Researcher: This site on the copper chaperone CopZ, from unclassified Chloroflexota, mixes nonpolar side chains with charges and exposed backbone. An antibody Fv has to cover it without stranding polar groups away from water.

The target sequence is: MSATSPTEETVRFPVRGMTCGSCVNRIMRAVGRIDGVTKVRVDLVGETTTVRREPALVSNAVLAAAVAEAGYDADLDAAEVIARGVDRSLLDRILGRS

The starting Fv is: VH: QVQLVQSGAEVKKPGSSVKVSCKASGGSLRFSAVSWVRQAPGQGLEWMGWIFPISGKTNYAQKFQGRVIITADESSNTAYMELNSLKSEDTAVYYCAKPHREMDELGEFRPYVDGLIWGQGTMVTVSS VL: DIVLTQTPLSLPVSLGDQASISCRSSQSLLDSDGDNNLHWYLQKPGQSPKLLIYKTSNRASGVPDRFSGSGSGTDFTLKISRVEAEDLGVYFCSQSNPAGIYTFGAGTKLELK

Structure prediction before any mutation:
């Protein structure tokens, strides 16, 4: 076990049913209460949620359950992992590695 | 505002088992990694393991693997820790604990409080 | 495995003294947000631990400003600028990771001379 080990993942997925401004807060609270979630961003206009999570605790099924309990529909089949660990993939893109 | 209330003190003989309960009020344990931590008299705190109730997943410290069973009952909002094959060295106060998480109202949520909310503790005494 | 080493293990003081407690980690505690996941608890006799400082330097709600935390990476310090009677007890440093595994220091007993 290491505090610096890059086991965390950032996942982005569509969320349907976000029709009002208060939806952002409800989804953020529903996902943010989950132990193992370390960052949540909700994009009302883009109808997506982006979550940094520890996959050992927080599976896509757990995310879907939390969003559903808040009254919204998370499309985790369309989820994509956009980052793994601390900035490694971002650093590679910045440095132009091929 | 979440409170964790544990079952009462127990006196046990070596070789027996103990099961301690931890009931939450003011919030659900469903999405919390509920940990058990013990403290022998005059000693430090020792993490034993956790359960994540919604999935039923557990993670046990290697020292306790094979002797500890951590469970949860979502309907009663209660977690349990069972420790088997008790020895005198297992005399300790046993705590349940869960992370305390805060959220700000910005468009980006970062839960920054990793502190624990602790139960009141359950003294388990193992003596012949 | 991460080991937290606290010094001193016992710290005798007079009321009004400054106090300083050290915690050293065997591995860096820096997370992906640039925060160090080192926390401090006070445990008074017969009570459960209470959070004082989270993520190195942030005071928990209701904690007086005479408590301060500092450090980074592997070396961390808790300071009490003016010790009061209510501050006596055992101080623990702790670390956590996203997998919910916790490690605790052995404790520092703050006691009257």
């Amino acid at each position: 076990m290491s505090a610096t080990s890059p086991t965390e993942e950032t996942v982005r997925f569509p969320v349907r049913g976000m029709t009002c401004g208060s939806c952002v807060n409800r989804i953020m609270r529903a996902v943010g209460r989950i132990d193992g979630v370390t960052k949540v961003r909700v994009d009302l206009v883009g109808e997506t949620t982006t979550v940094r999570r520890e996959p050992a605790l927080v599976s896509n099924a757990v995310l879907a359950a939390a969003v559903a309990e808040a009254g919204y529909d998370a499309d985790l089949d369309a989820a994509e992992v956009i980052a793994r660990g601390v900035d490694r993939s971002l650093l590679d893109r910045i440095l132009g590695r091929s | 505002q979440v409170q964790l209330v544990q079952s009462g003190a127990e006196v046990k003989k070596p070789g027996s088992s103990v099961k301690v309960s931890c009931k939450a009020s003011g919030g659900s344990l469903r999405f919390s990694a509920v940990s058990w931590v013990r403290q022998a008299p005059g000693q430090g705190l020792e993490w034993m393991g956790w359960i994540f109730p919604i999935s039923g997943k557990t993670n046990y410290a290697q020292k306790f693997q094979g002797r500890v069973i951590i469970t949860a009952d979502e309907s009663s909002n209660t977690a349990y820790m069972e420790l088997n094959s008790l020895k005198s060295e297992d005399t300790a106060v046993y705590y349940c604990a869960k992370p305390h998480r805060e959220m700000d109202e910005l468009g980006e949520f970062r839960p920054y409080v990793d502190g624990l909310i602790w139960g009141q503790g359950t003294m388990v005494t193992v003596s012949s | 495995d991460i080991v937290l080493t606290q010094t001193p293990l016992s710290l005798p003081v007079s009321l009004g003294d400054q106090a300083s407690i050290s915690c050293r980690s065997s591995q860096s505690l820096l997370d992906s947000d640039g925060d160090n996941n080192l926390h401090w608890y006070l445990q008074k006799p017969g009570q459960s631990p209470k959070l004082l400082i989270y993520k190195t330097s942030n005071r928990a709600s209701g904690v007086p400003d005479r408590f301060s935390g500092s450090g980074s990476g592997t070396d961390f310090t808790l300071k009490i600028s003016r010790v009061e009677a209510e501050d006596l007890g055992v101080y623990f440093c702790s670390q956590s990771n996203p997998a919910g595994i916790y490690t605790f220091g052995a404790g520092t007993k703050l006691e009257l001379k």

Modeller: All the structures and outcomes here are computed, and none is backed by experiment. Binder residues are marked VH or VL, and unmarked residues are the target's. Numbering runs sequentially along each chain.

Researcher: VH R30 forms a salt bridge with E69, while VH A33 rests against D35 and hydrogen-bonds to it through the backbone. Which binds more strongly, VH R30->K + VH A33->K or the starting design?

Modeller: The variant is predicted to be stronger and becomes the parent. Those contacts survive a shift in pose, and VH K33 adds a salt bridge to D35 and contact with L57. Its longer reach may explain the gain, though neither change is isolated.

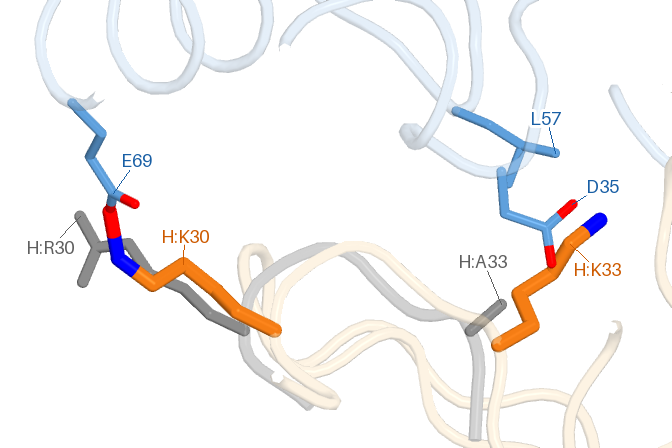
VH R30->K + VH A33->K near D35, L57 and E69, with old side chains gray, new ones orange and target residues blue. Only one of the repeated predictions is pictured each time, with dashes for its possible hydrogen bonds; only those that persist from model to model count as bonds in the text.

Researcher: VH R110 grazes T38 and K39, and VH P111 lies against both and G32. Is complex formation favoured by VH R110->L + VH P111->I?

Modeller: It is strongly disfavoured in the prediction, so the parent stays. No reliable pose emerges, leaving no contacts to explain why.

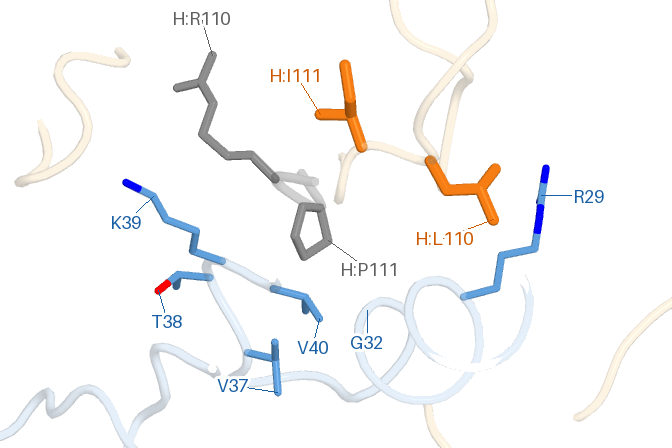
VH R110->L + VH P111->I laid onto the parent's pose, near G32, T38 and K39.

Researcher: VH F31 sits against I34, V62, A66 and E69. VH R101 pairs with D35 and hydrogen-bonds to the backbone of G32, I34 and V37. Should I expect VH F31->R + VH R101->Y to boost binding?

Modeller: No, expect a steep decline. The variant cannot be placed confidently. Putting charge on a largely nonpolar patch and removing arginine's hydrogen-bond network could both contribute.

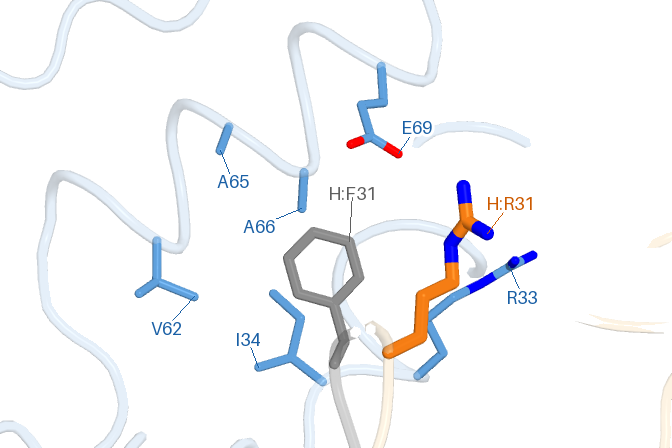
VH F31->R laid onto the parent's pose, near I34, V62 and A66.

Researcher: VH P111 meets G32, T38 and K39, while VL P98 only brushes E54. How does VH P111->I + VL P98->S affect recognition?

Modeller: Predicted recognition improves, making this the parent. VH I111 contacts G32 and T38 and forms a backbone hydrogen bond with T38, plausibly using the amide hydrogen that proline lacks. VL S98 merely grazes M1. This casts suspicion on VH R110->L in the earlier pairing.

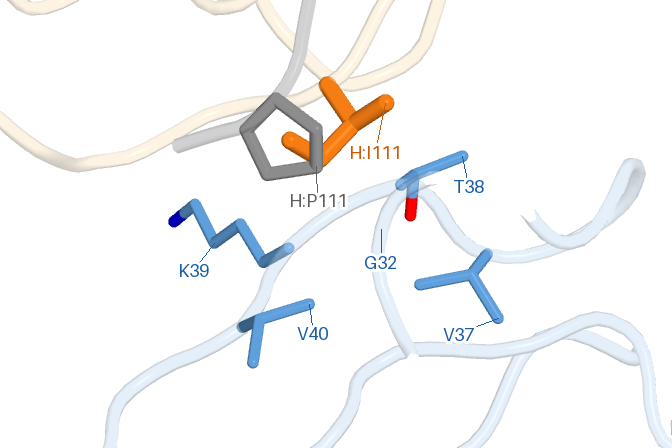
VH P111->I beside G32, T38 and K39.

Researcher: VH F31 covers R33, I34, V62, A66 and E69, and VH S32 just reaches D35. How does VH F31->Y + VH S32->D rank against the parent?

Modeller: The parent is predicted to bind far more strongly. The tyrosine keeps those contacts and hydrogen-bonds to E69, but VH D32 lies close to D35. Repulsion between these carboxylates is a likely cost, although the added hydroxyl may also matter.

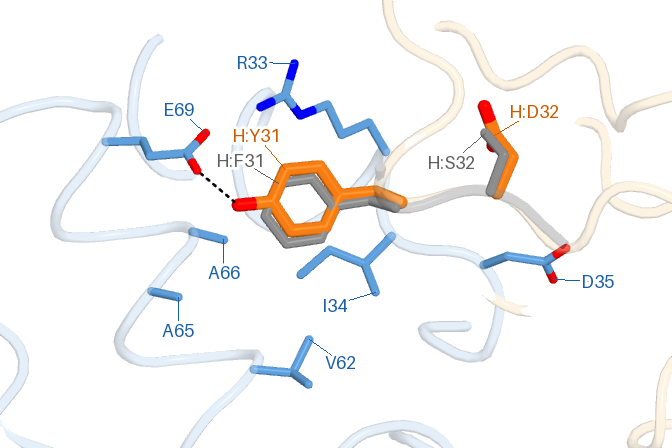
VH F31->Y + VH S32->D near I34, D35 and E69.

Researcher: VH F31 occupies that same patch, and VH F52 leans on L57. Does VH F31->E + VH F52->V favour or disfavour the complex?

Modeller: The prediction disfavours it heavily and gives no dependable pose. Burying a carboxylate among nonpolar groups is probably costly, and valine offers less surface than the ring it replaces.

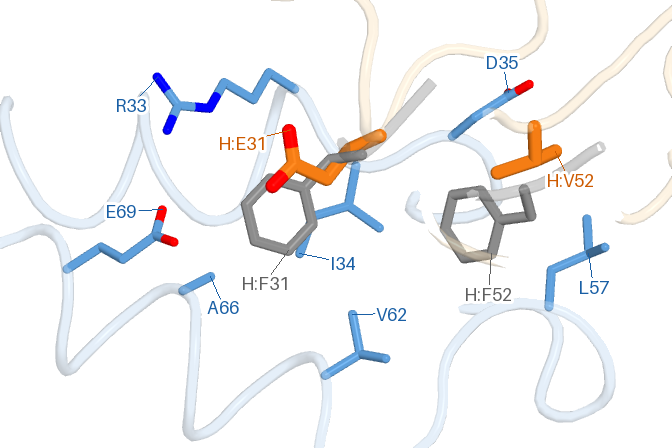
VH F31->E + VH F52->V near I34, L57 and V62.

Researcher: VH K33 now touches D35 and L57, with its backbone hydrogen bond but no salt bridge. VL G100 has no stable contact. Is a boost likely from VH K33->F + VL G100->F?

Modeller: Yes, a boost is predicted, and both changes carry forward. VH F33 keeps the lysine's contacts, while VL F100 covers D35, G36 and L57. The pose shifts, bringing VH F109 onto V40 and shedding some contacts elsewhere. The added aromatic surface may fill the interface better.

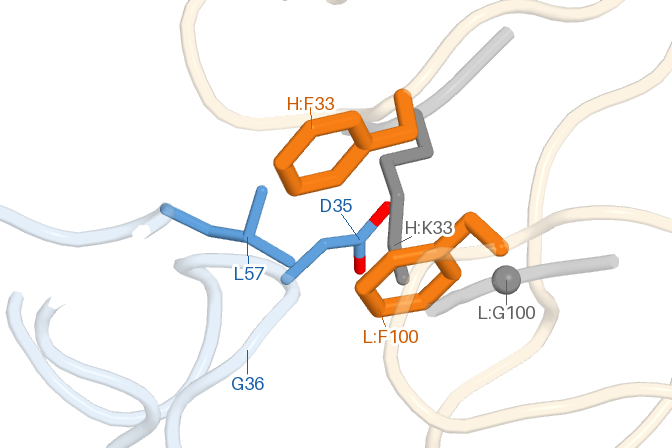
VH K33->F + VL G100->F around D35, G36 and L57.

Researcher: In this parent, VH F31 contacts R33, I34, V62 and A66, and VH I111 contacts T38. What does VH F31->I + VH I111->T do to recognition?

Modeller: Modelled recognition suffers. The threonine still meets T38, but in the shifted pose VH I31 misses V62 and A66. It seems too short to reach their helix.

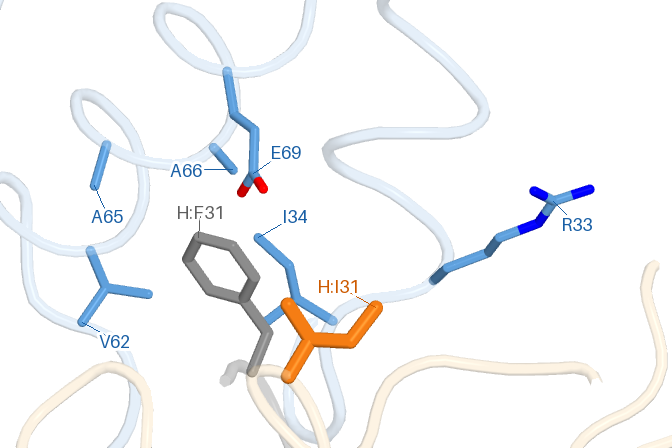
VH F31->I near R33, I34, V62 and A66.

Researcher: Starting from those same contacts, which binds more strongly, VH F31->L + VH I111->F or the parent?

Modeller: The parent, by prediction. The pose moves, VH L31 also misses V62 and A66, and VH F111 finds no lasting contact. Nonpolar character without the matching shape appears insufficient.

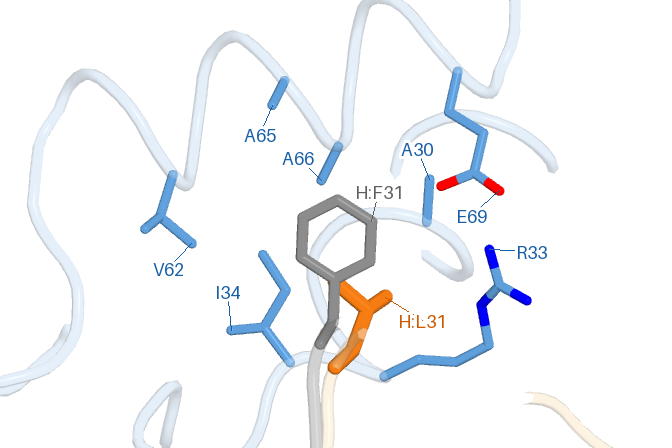
VH F31->L near R33, I34, V62 and A66.

Researcher: VH S32 lightly touches D35, and VL D33 now has no steady partner. Is complex formation favoured by VH S32->R + VL D33->H?

Modeller: Predicted formation is essentially unaffected, so the parent stays. VH R32 forms a salt bridge with D35 and hydrogen-bonds to the R33 backbone, while VL H33 hydrogen-bonds to E8 and R52. These bonds may only repay the cost of displacing water.

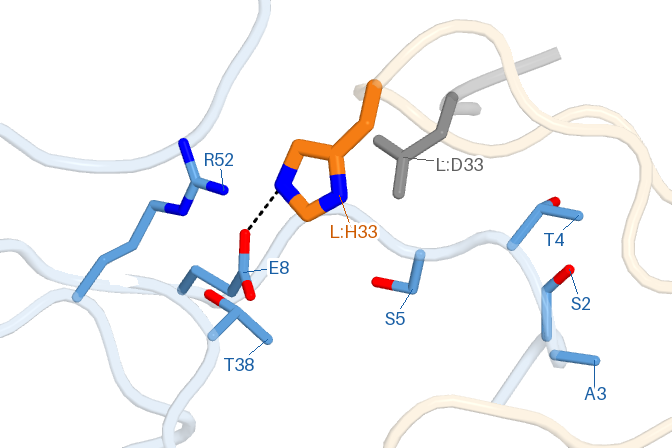
VL D33->H near E8 and R52.

Researcher: Neither VL S32 nor VL D33 holds a steady contact. Should I expect a boost from VL S32->K + VL D33->N?

Modeller: No, expect about the same binding. The lysine skims A3, T4 and S5, and the asparagine brushes R52, probably too lightly to matter.

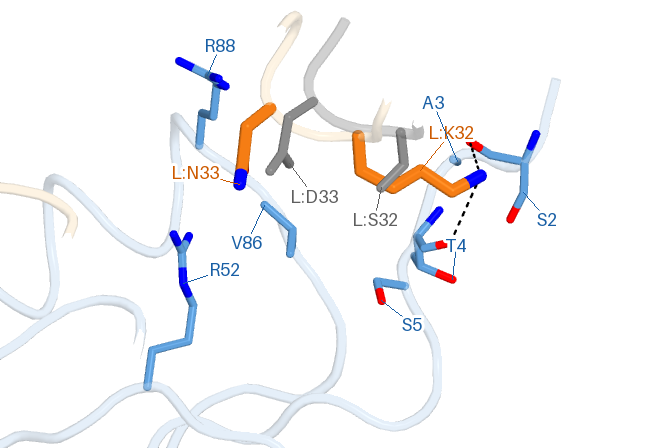
VL S32->K + VL D33->N near A3, T4, S5 and R52.

Researcher: VH F31 spans R33, I34, V62 and A66, and VH F52 now rests on V62. How does recognition respond to VH F31->W + VH F52->Y?

Modeller: It is predicted to suffer. The tryptophan keeps those contacts and adds A65, while the tyrosine trades V62 for a hydrogen bond to the D35 backbone. The contacts do not clearly explain the decline.

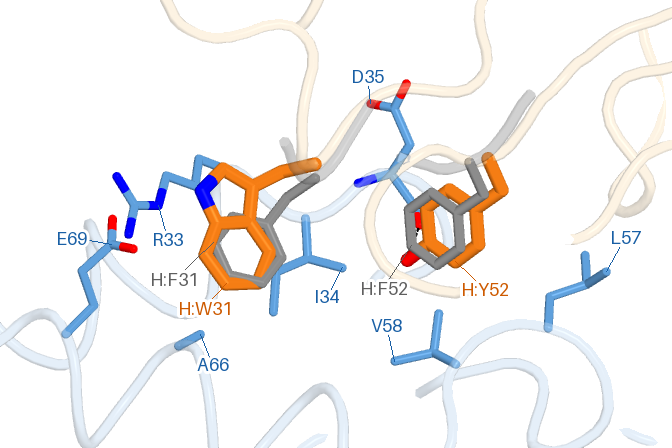
VH F31->W + VH F52->Y near I34, D35, L57 and A66.

Researcher: VH R101 engages D35 and the backbone of G32, I34 and V37, while VH R110 sits near the like charge of K39. Where does VH R101->F + VH R110->H rank against the parent?

Modeller: Its predicted binding is far weaker. The pose shifts, VH H110 meets G32, and VH F101 has no stable contact. Losing the arginine network is the likeliest cause, since a phenyl ring supplies neither charge nor hydrogen-bond donors, but the changes are not separated.

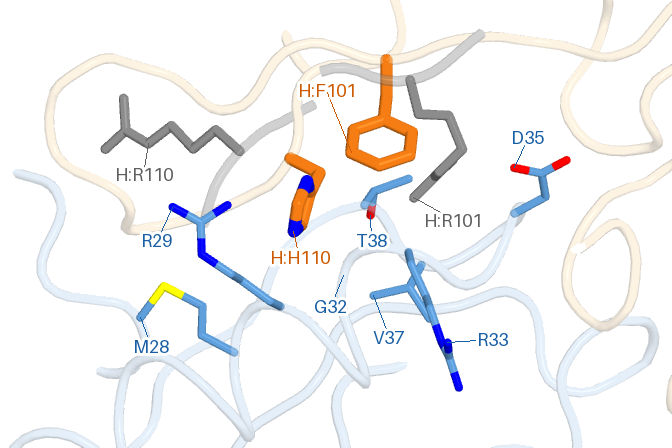
VH R101->F + VH R110->H near G32, D35 and V37.

Researcher: VH K30 pairs with E69, and VH F33 lies against D35 and L57. Does VH K30->R + VH F33->V favour or disfavour the complex?

Modeller: Neither, in the prediction. Both replacements keep those contacts, and a shift in pose brings VH F52 back to L57. Neighbouring residues may compensate for the smaller valine.

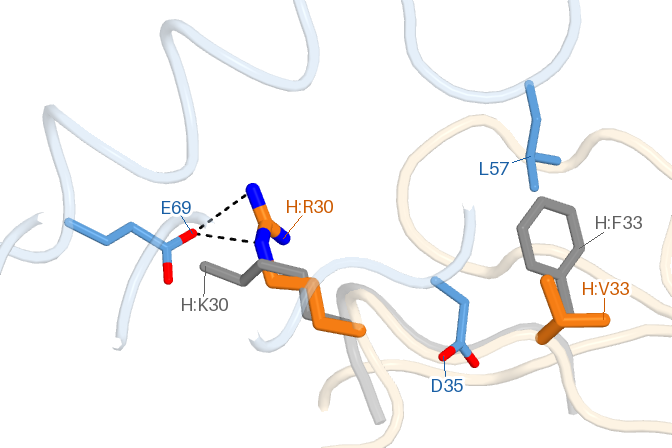
VH K30->R + VH F33->V near D35, L57 and E69.

Researcher: VH E108 forms a salt bridge with K39, and VL D35 has no consistent contact. Should VH E108->Y + VL D35->Y boost binding?

Modeller: No, expect little difference. VH Y108 settles against R41 and L95, perhaps offsetting the lost salt bridge, and VL Y35 remains unengaged.

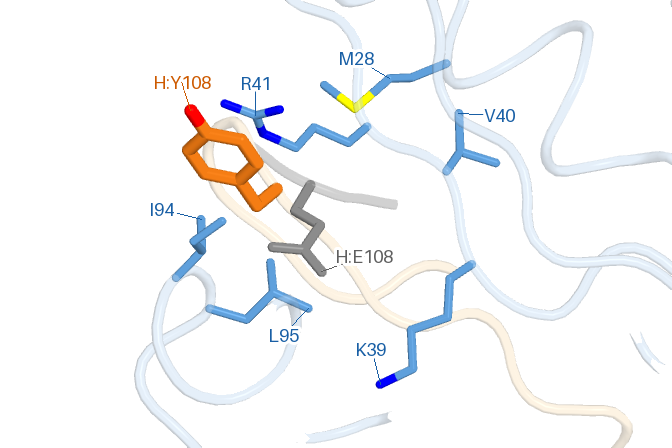
VH E108->Y near K39, R41 and L95.

Researcher: Which design comes out best overall?

Modeller: The current parent, carrying VH R30->K + VH A33->F + VH P111->I + VL P98->S + VL G100->F. It is predicted to bind far better than the start, with a confidently modelled interface.

Its sequence is: VH: QVQLVQSGAEVKKPGSSVKVSCKASGGSLKFSFVSWVRQAPGQGLEWMGWIFPISGKTNYAQKFQGRVIITADESSNTAYMELNSLKSEDTAVYYCAKPHREMDELGEFRIYVDGLIWGQGTMVTVSS VL: DIVLTQTPLSLPVSLGDQASISCRSSQSLLDSDGDNNLHWYLQKPGQSPKLLIYKTSNRASGVPDRFSGSGSGTDFTLKISRVEAEDLGVYFCSQSNSAFIYTFGAGTKLELK

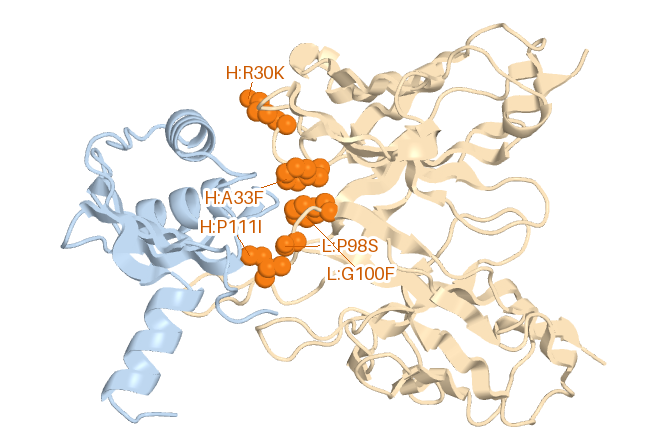
The whole final complex, with the target pale blue, the binder pale orange and side chains that differ from the start as orange spheres.

Researcher: What does this target want from a binder?

Modeller: The changes come in pairs, so individual roles are inferred. The predictions favour phenylalanine at VH 31, reaching from I34 to V62 and A66, and arginine at VH 101, engaging D35 and the nearby backbone. Every variant replacing either fares worse.

They also favour nonpolar cover over D35, G36 and L57, from VL F100 together with phenylalanine or valine at VH 33, and isoleucine at VH 111 beside T38. Either lysine or arginine at VH 30 suits E69. VH F52 and VH R110 are prudent to keep, though the evidence is less clear.

Avoid charge or a different size at VH 31, an acid at VH 32 beside D35, and aromatic replacements at VH 101. Variants adding polar contacts from VL 32 and VL 33 show no predicted gain.